User: An exposed-loop phenylalanine marks this site on Arabidopsis thaliana homoarginine-6-hydroxylase 2-ODD-C23.2. How does my 88-residue minibinder sit there?

Target: MVIYHRKVVFTYVRAKRFYHFLNIEMVTDFKSLLPVIDISPLLAKCDDFDMAEDAGVVEVVGKLDRACRDVGFFYVIGHGISDDLINKVKEMTHQFFELPYEEKLKIKITPTAGYRGYQRIGVNFTSGKQDMHEAIDCYREFKQGKHGDIGKVLEGPNQWPGNPQEYKDLMEKYIKLCTDLSRNILRGISLALGGSPYEFEGKMLRDPFWVMRIIGYPGVNQENVIGCGAHTDYGLLTLINQDDDKTALQVKNVDGDWIPAIPIPGSFICNIGDMLTILSNGVYQSTLHKVINNSPKYRVCVAFFYETNFEAEVEPLDIFKEKHPRKETSQVAKRVVYGQHLINKVLTTFANLVENS

Starting design: SEELIKQADFLLVNVKWLIFYARMLMEQGDLEEARRLLQEATELINKAQEIVDRALKLNPDSEEAKRLLEEVKVAIDTLEQLLEEIKN

The two are predicted to dock like this:
């Protein structure tokens, strides 16, 4: 496998990728500082055995490569998920967060609930640095014992709101669609990195874990309220479905400037995470981003995180090490066990939440 | 039955991976190596077909198994076409 991997990959990149990328132009409108990518040509061909040769796919792949090398954030249009569904997810989330506090606490996050559920706005007495949001934390469900002692912490079902009554069914449908969309985008990203479409669907990656954070940001009467401090995402790919009429997400570009991610109706905001940085051998870097709230109105954001297999040992893929050799290894860890990393973050976050409440 | 579907899907992704690189080798004229990849893909698709058939025997109404069966059929046709091209 390694021998013919190297031979085929080098030839493909030289003949097609370099020539095509030299001729691709990024399209940016005056209201957006992030690229807008219509992925419908990719989706039309993503199940075909010859998808890599399609001219429309090649064009989308070029745009994905440029966006991921530059800012690591982009808008996705032509994704095939209906506006009705995207809006209904936000509408029902608004309805839940509008409920009395006592109703929301019925699904509160606890260790015995597998760290799944509702968490209130952070501790009011924290030392002057608060994340001003409330949330529902959801994770992919799995059978008891599947992930051994490491996974035991997250065992159990998600705690879905009973009000609105249809919330669970809506969100499970949405999660399936986001999972399929993320896989198809990753086929484009795999091509952009110079592999086959399927490099992110190998044995340790084909049964991806997922995380969903359903976030509510209370309205504020002050400027520059921190809704969520600066961070990178730790998975492969994030899909963000946010309210259309409020700009709060800011993204750090390659020049070190914070730029606004102005909502575009009907789109997802998509960004790459830390595991993709590792797997790509550092070609694509996960991007710092934050939420700064300046609106008196309540704002909803539903973030879907597409991850690796829970037990994946994440290291640079051989094909990308060959194609994109690194001169230094200080930035990319030798190996990361995804599930252990996730559990450590979950436990640390919950301990801090309890201590500050 | 869900375990069988996951196994067949994994084999099918591997078949798609093998077909991708076999096409690249054929374009380069490395027909001996391309044939080796296509022969491996044929072995995997035959295993995938057996697994999908078992999944359908256990649950004939499985939409996932039905979709996988259609993908298996397309893969078999693709492999036959590519193997015929190599003979020329």
């Amino acid at each position: 496998m390694v021998i013919y991997h190297r031979k085929v990959v080098f030839t493909y990149v030289r003949a097609k990728r370099f020539y095509h990328f030299l001729n691709i132009e990024m399209v940016t409108d005056f209201k957006s500082l992030l690229p807008v990518i219509d992925i419908s040509p990719l989706l039309a061909k993503c199940d075909d055995f010859d998808m890599a040769e399609d001219a429309g796919v090649v064009e989308v792949v070029g745009k994905l490569d440029r966006a991921c090398r530059d800012v690591g954030f982009f808008y996705v249009i032509g994704h095939g998920i209906s506006d009705d569904l995207i809006n209904k997810v936000k509408e029902m989330t608004h309805q839940f967060f509008e409920l009395p506090y006592e109703e929301k606490l019925k699904i509160k996050i606890t260790p015995t609930a597998g760290y799944r559920g509702y968490q209130r706005i952070g501790v009011n007495f924290t030392s002057g640095k608060q994340d001003m949001h409330e949330a529902i934390d959801c994770y992919r469900e799995f059978k008891q014992g599947k992930h051994g002692d490491i996974g035991k912490v997250l065992e159990g079902p998600n705690q879905w709101p009973g009000n609105p009554q249809e919330y669970k069914d809506l969100m499970e449908k949405y999660i399936k669609l986001c999972t399929d969309l993320s896989r198809n985008i990753l086929r484009g990203i795999s091509l952009a990195l110079g592999g086959s479409p399927y490099e992110f669907e190998g044995k340790m990656l084909r049964d991806p874990f997922w995380v969903m954070r359903i976030i509510g940001y209370p309205g504020v009467n002050q400027e520059n309220v921190i809704g969520c401090g600066a961070h990178t995402d730790y998975g492969l790919l994030t899909l963000i479905n946010q309210d259309d009429d409020k700009t709060a997400l800011q993204v750090k570009n390659v020049d070190g400037d914070w730029i606004p991610a102005i909502p575009i109706p009907g789109s997802f905001i998509c960004n790459i995470g830390d595991m993709l940085t590792i797997l790509s051998n550092g070609v694509y870097q996960s991007t710092l981003h934050k939420v700064i709230n300046n609106s008196p109105k309540y704002r909803v954001c539903v973030a879907f995180f597409y991850e690796t297999n829970f037990e994946a040992e994440v290291e640079p893929l051989d094909i990308f090490k060959e194609k994109h050799p690194r001169k230094e290894t200080s930035q990319v860890a030798k190996r990361v066990v995804y599930g252990q990393h996730l559990i450590n973050k979950v436990l640390t976050t919950f301990a801090n939440l309890v201590e500050n409440s | 039955s869900e375990e069988l579907i996951k196994q067949a899907d994994f084999l099918l992704v591997n078949v798609k991976w093998l077909i991708f690189y076999a096409r690249m080798l054929m374009e380069q004229g490395d027909l001996e190596e391309a044939r080796r990849l296509l022969q491996e893909a044929t072995e995997l698709i035959n295993k995938a077909q057996e697994i999908v058939d078992r999944a359908l025997k256990l649950n004939p109404d499985s939409e996932e198994a039905k979709r996988l069966l259609e993908e298996v059929k397309v893969a078999i046709d693709t492999l036959e076409q590519l193997l015929e091209e190599i003979k020329n």

Expert: All structures and binding effects here are computed, not measured. Binder helices 1 and 3 meet that phenylalanine, F49, and helix 1 also runs along the target stretch from S196 to R206.

User: What does V74->L do?

Expert: It is predicted to be neutral. Valine and leucine on binder helix 3 both rest against target F49, so the extra carbon seems to add little. The start remains the best design so far.

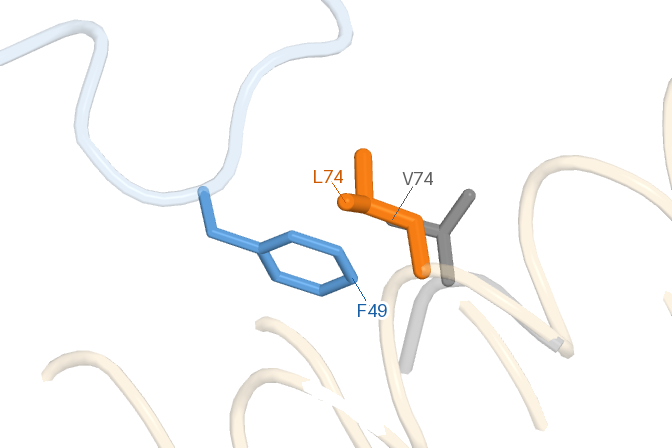
V74->L beside target F49, with the old side chain gray, the new one orange and target residues blue. Only one of the repeated predictions is pictured each time, with dashes for its possible hydrogen bonds; the description keeps to bonds found in a majority of the models.

User: And K16->Q?

Expert: This candidate comes out far behind in the prediction. The helix 1 lysine lies against target F49 and Y198, despite the nearby positive charge of target R187. Glutamine yields no reliable pose, suggesting that lysine's long hydrocarbon stem matters more than that repulsion.

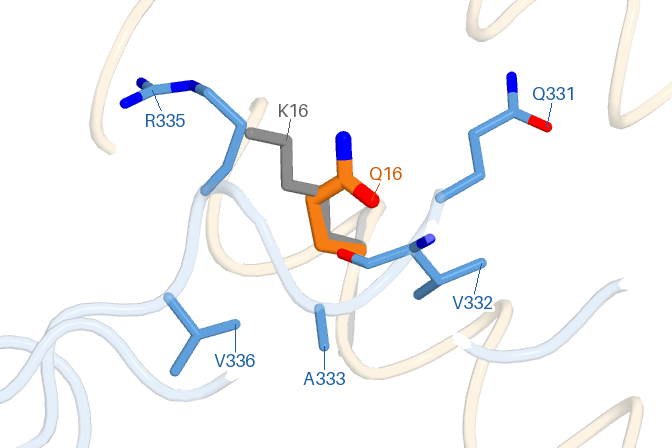
K16->Q, with the old binder laid onto the new pose, near target Q331, V332 and R335.

User: What about Y21->R?

Expert: It is predicted to be strongly deleterious. The helix 1 tyrosine sits against target S196 and hydrogen-bonds to its backbone and to target E199. With arginine, the binder's placement becomes uncertain, so tyrosine stays.

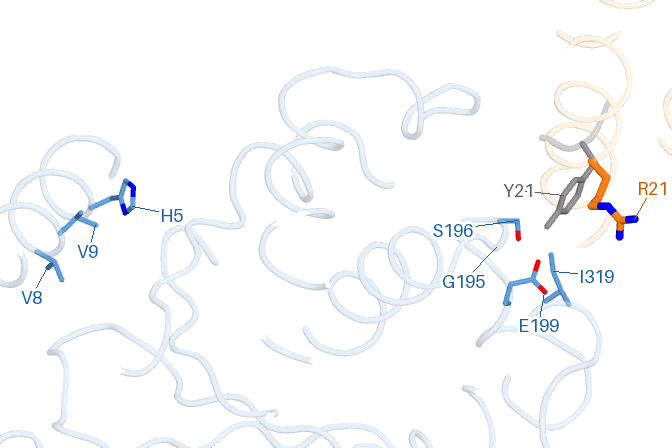
Y21->R with target residues including S196, E199 and I319.

User: How does T78->I fare?

Expert: It comes out far ahead in the prediction and becomes the best design so far. Threonine on helix 3 only grazes target F49, whereas isoleucine packs against it. A larger, nonpolar side chain probably covers the aromatic ring better.

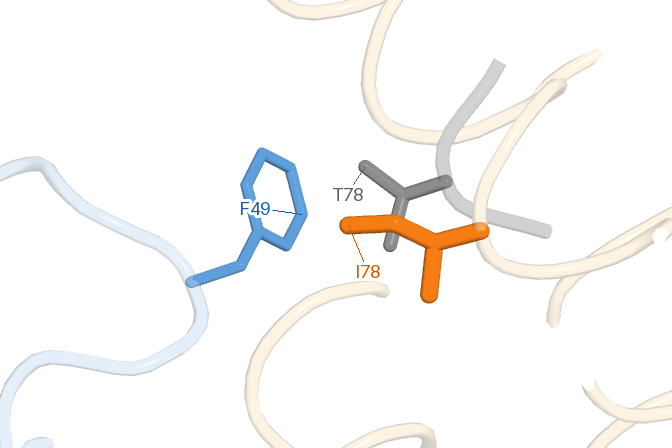
T78->I beside target F49.

User: With that in place, what about W17->N?

Expert: The substitution is predicted to be deleterious. Tryptophan on helix 1 contacts target Y198 and hydrogen-bonds to target E199. Asparagine keeps the first contact and bonds to target S196 instead. The pose also shifts, and binder K16 loses a hydrogen bond to the target D47 backbone, which may contribute.

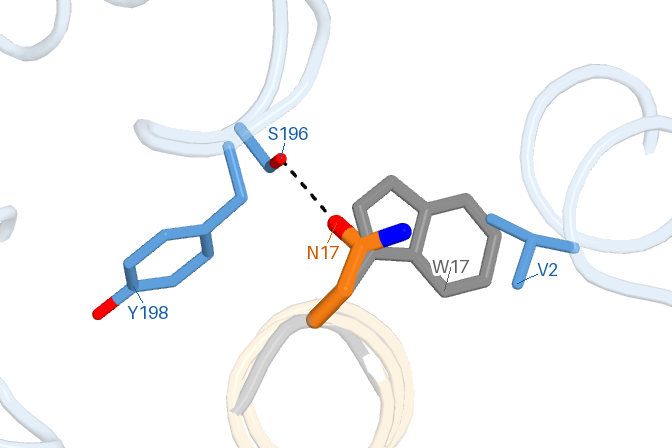
W17->N, with the old binder laid onto the new pose, near target V2, S196 and Y198.

User: And W17->Y?

Expert: This one comes out level in the prediction and is not kept. Tyrosine still meets target Y198 but lacks the bond to E199. A new salt bridge from binder R23 to target E53 may compensate.

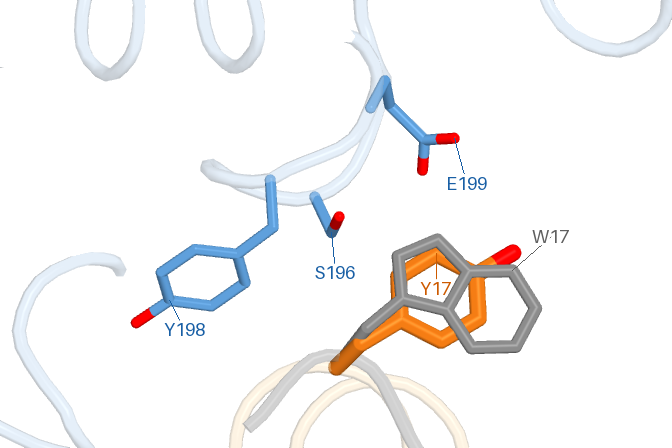
W17->Y with target S196, Y198 and E199.

User: What about W17->Q?

Expert: It is also predicted to be neutral, so tryptophan stays. Glutamine touches target Y198 and hydrogen-bonds to both S196 and E199, so an additional hydrogen bond need not bring a gain.

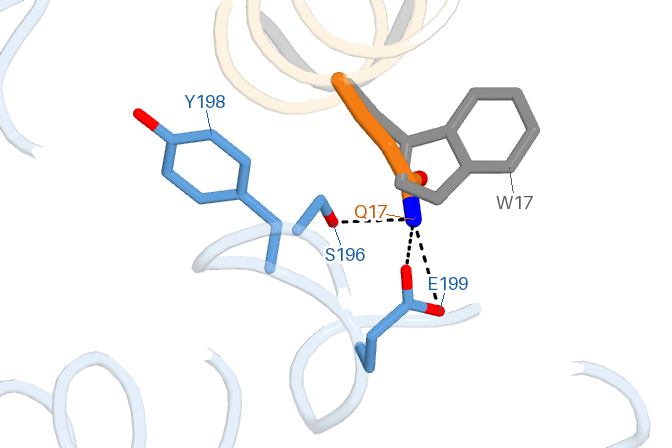
W17->Q with target S196, Y198 and E199.

User: And W17->H?

Expert: Histidine is predicted to be beneficial and joins I78 in the best design so far. It keeps the target Y198 contact and hydrogen-bonds to S196 in place of E199. Asparagine has those contacts too, so they do not explain the gain. It may help that binder K6 and K16 are no longer close to the positive target residues K146 and R187, respectively.

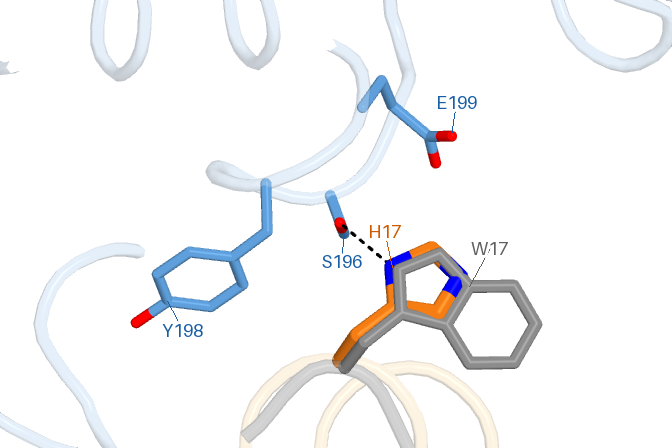
W17->H with target S196, Y198 and E199.

User: What does Y21->R do on this background?

Expert: It comes out behind in the prediction. Arginine forms a salt bridge with target E199 and touches I319, but gives up tyrosine's packing and backbone hydrogen bond at target S196. Both arginine candidates suggest that tyrosine's fit is worth more than a charge pair.

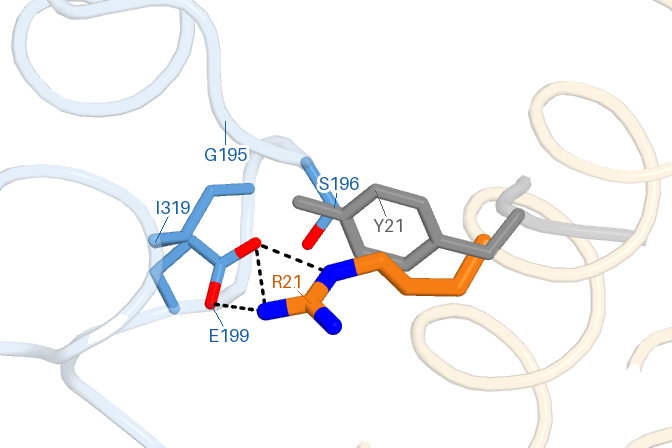
Y21->R with target G195, S196, E199 and I319.

User: How about N14->S + F20->S?

Expert: The pair is predicted to be strongly deleterious, leaving no dependable pose. On helix 1, N14 has no steady partner, while F20 covers target A52, G195, S196 and P197. Losing that ring is the likelier cause, though the substitutions are not assessed separately.

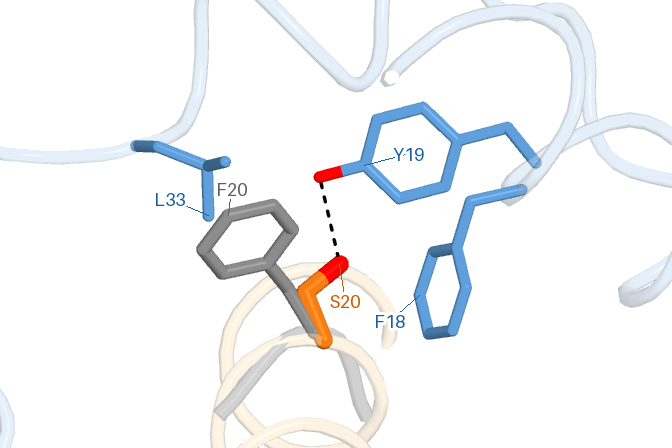
F20->S, with the old binder laid onto the new pose, near target F18, Y19 and L33.

User: And H17->Y + F20->Y?

Expert: Together they are predicted to be neutral, and neither is kept. Binder Y20 covers the same four target residues as phenylalanine, suggesting that either ring fits. Binder Y17 retains the target Y198 contact but loses the bond to S196.

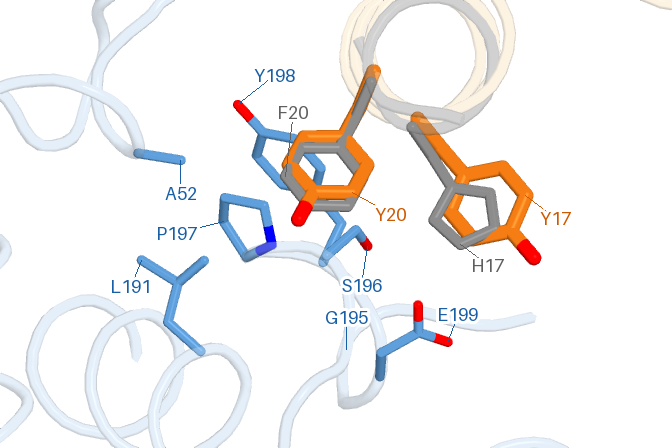
H17->Y + F20->Y with target residues including A52, S196, P197 and Y198.

User: What about F10->W + N14->D?

Expert: This candidate comes out ahead in the prediction and is now the best design so far. On helix 1, phenylalanine touches target R206, while the larger tryptophan also reaches D207. Aspartate turns position 14 into a salt-bridge partner for the positive target R206. Either substitution, or both, could account for the gain.

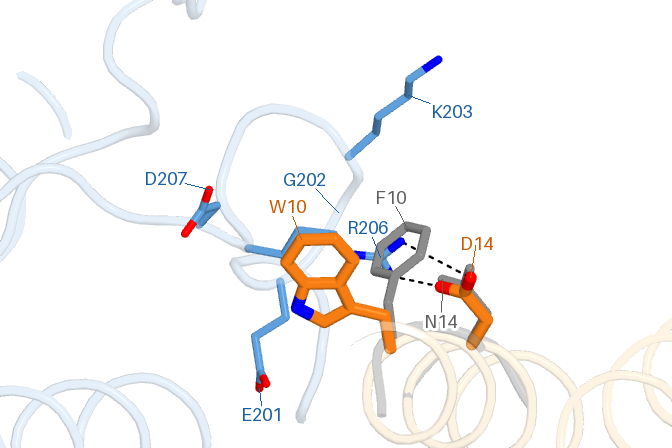
F10->W + N14->D with target residues including K203, R206 and D207.

User: From there, W10->K?

Expert: Lysine is predicted to be deleterious, so W10 stays. It still touches target R206 but loses D207, and binder V13 loses contact with target E201. A broad ring probably suits the arginine better than another positive charge does.

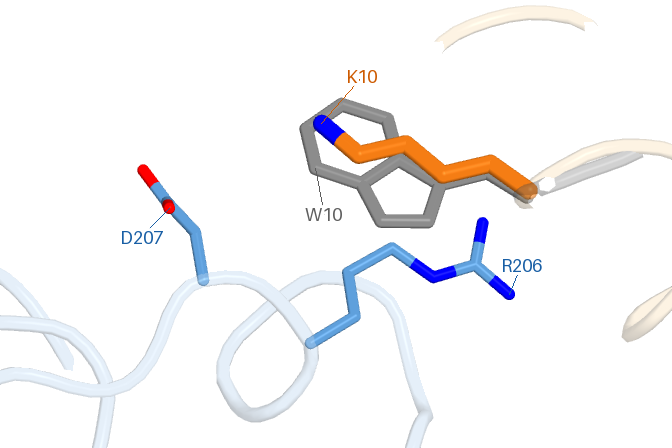
W10->K with target R206 and D207.

User: And H17->Y alone?

Expert: It comes out about even in the prediction, and histidine is retained. Tyrosine again rests on target Y198 without bonding to S196. Salt bridges from binder D9 and R67 to target R183 and D47, respectively, may offset this and the reduced packing of binder F20.

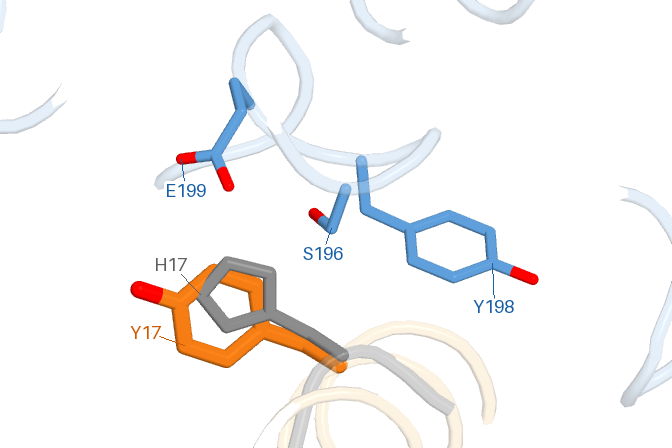
H17->Y with target S196, Y198 and E199.

User: Which design is best overall?

Expert: The one carrying F10->W + N14->D + W17->H + T78->I. It comes out far ahead of the start in the prediction, with a confidently modelled interface.

Its sequence: SEELIKQADWLLVDVKHLIFYARMLMEQGDLEEARRLLQEATELINKAQEIVDRALKLNPDSEEAKRLLEEVKVAIDILEQLLEEIKN

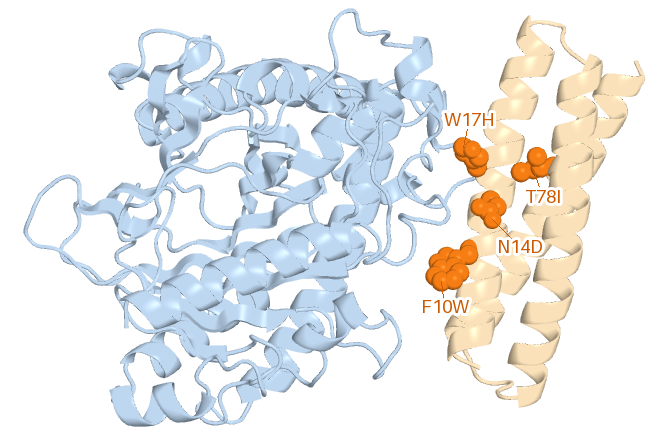
The final complex, with the target pale blue, the binder pale orange and side chains that differ from the start as orange spheres.

User: What does this target want from a binder?

Expert: The predictions favor nonpolar packing around target F49, supplied by binder I19, V74, A75 and I78, with isoleucine at 78 giving the largest gain. On binder helix 1, they favor lysine at 16 against target F49 and Y198, an aromatic ring at 20 over target G195 to P197, and tyrosine at 21 bonding to target S196 and E199. Near target R206, they favor binder W10 together with the acidic D14.

Binder position 17 is more tolerant: histidine comes out ahead of tryptophan, yet tyrosine is about level with each. The substitutions to avoid, by these predictions, are glutamine at 16, asparagine at 17, arginine at 21, lysine at 10, and the pair of serines at 14 and 20.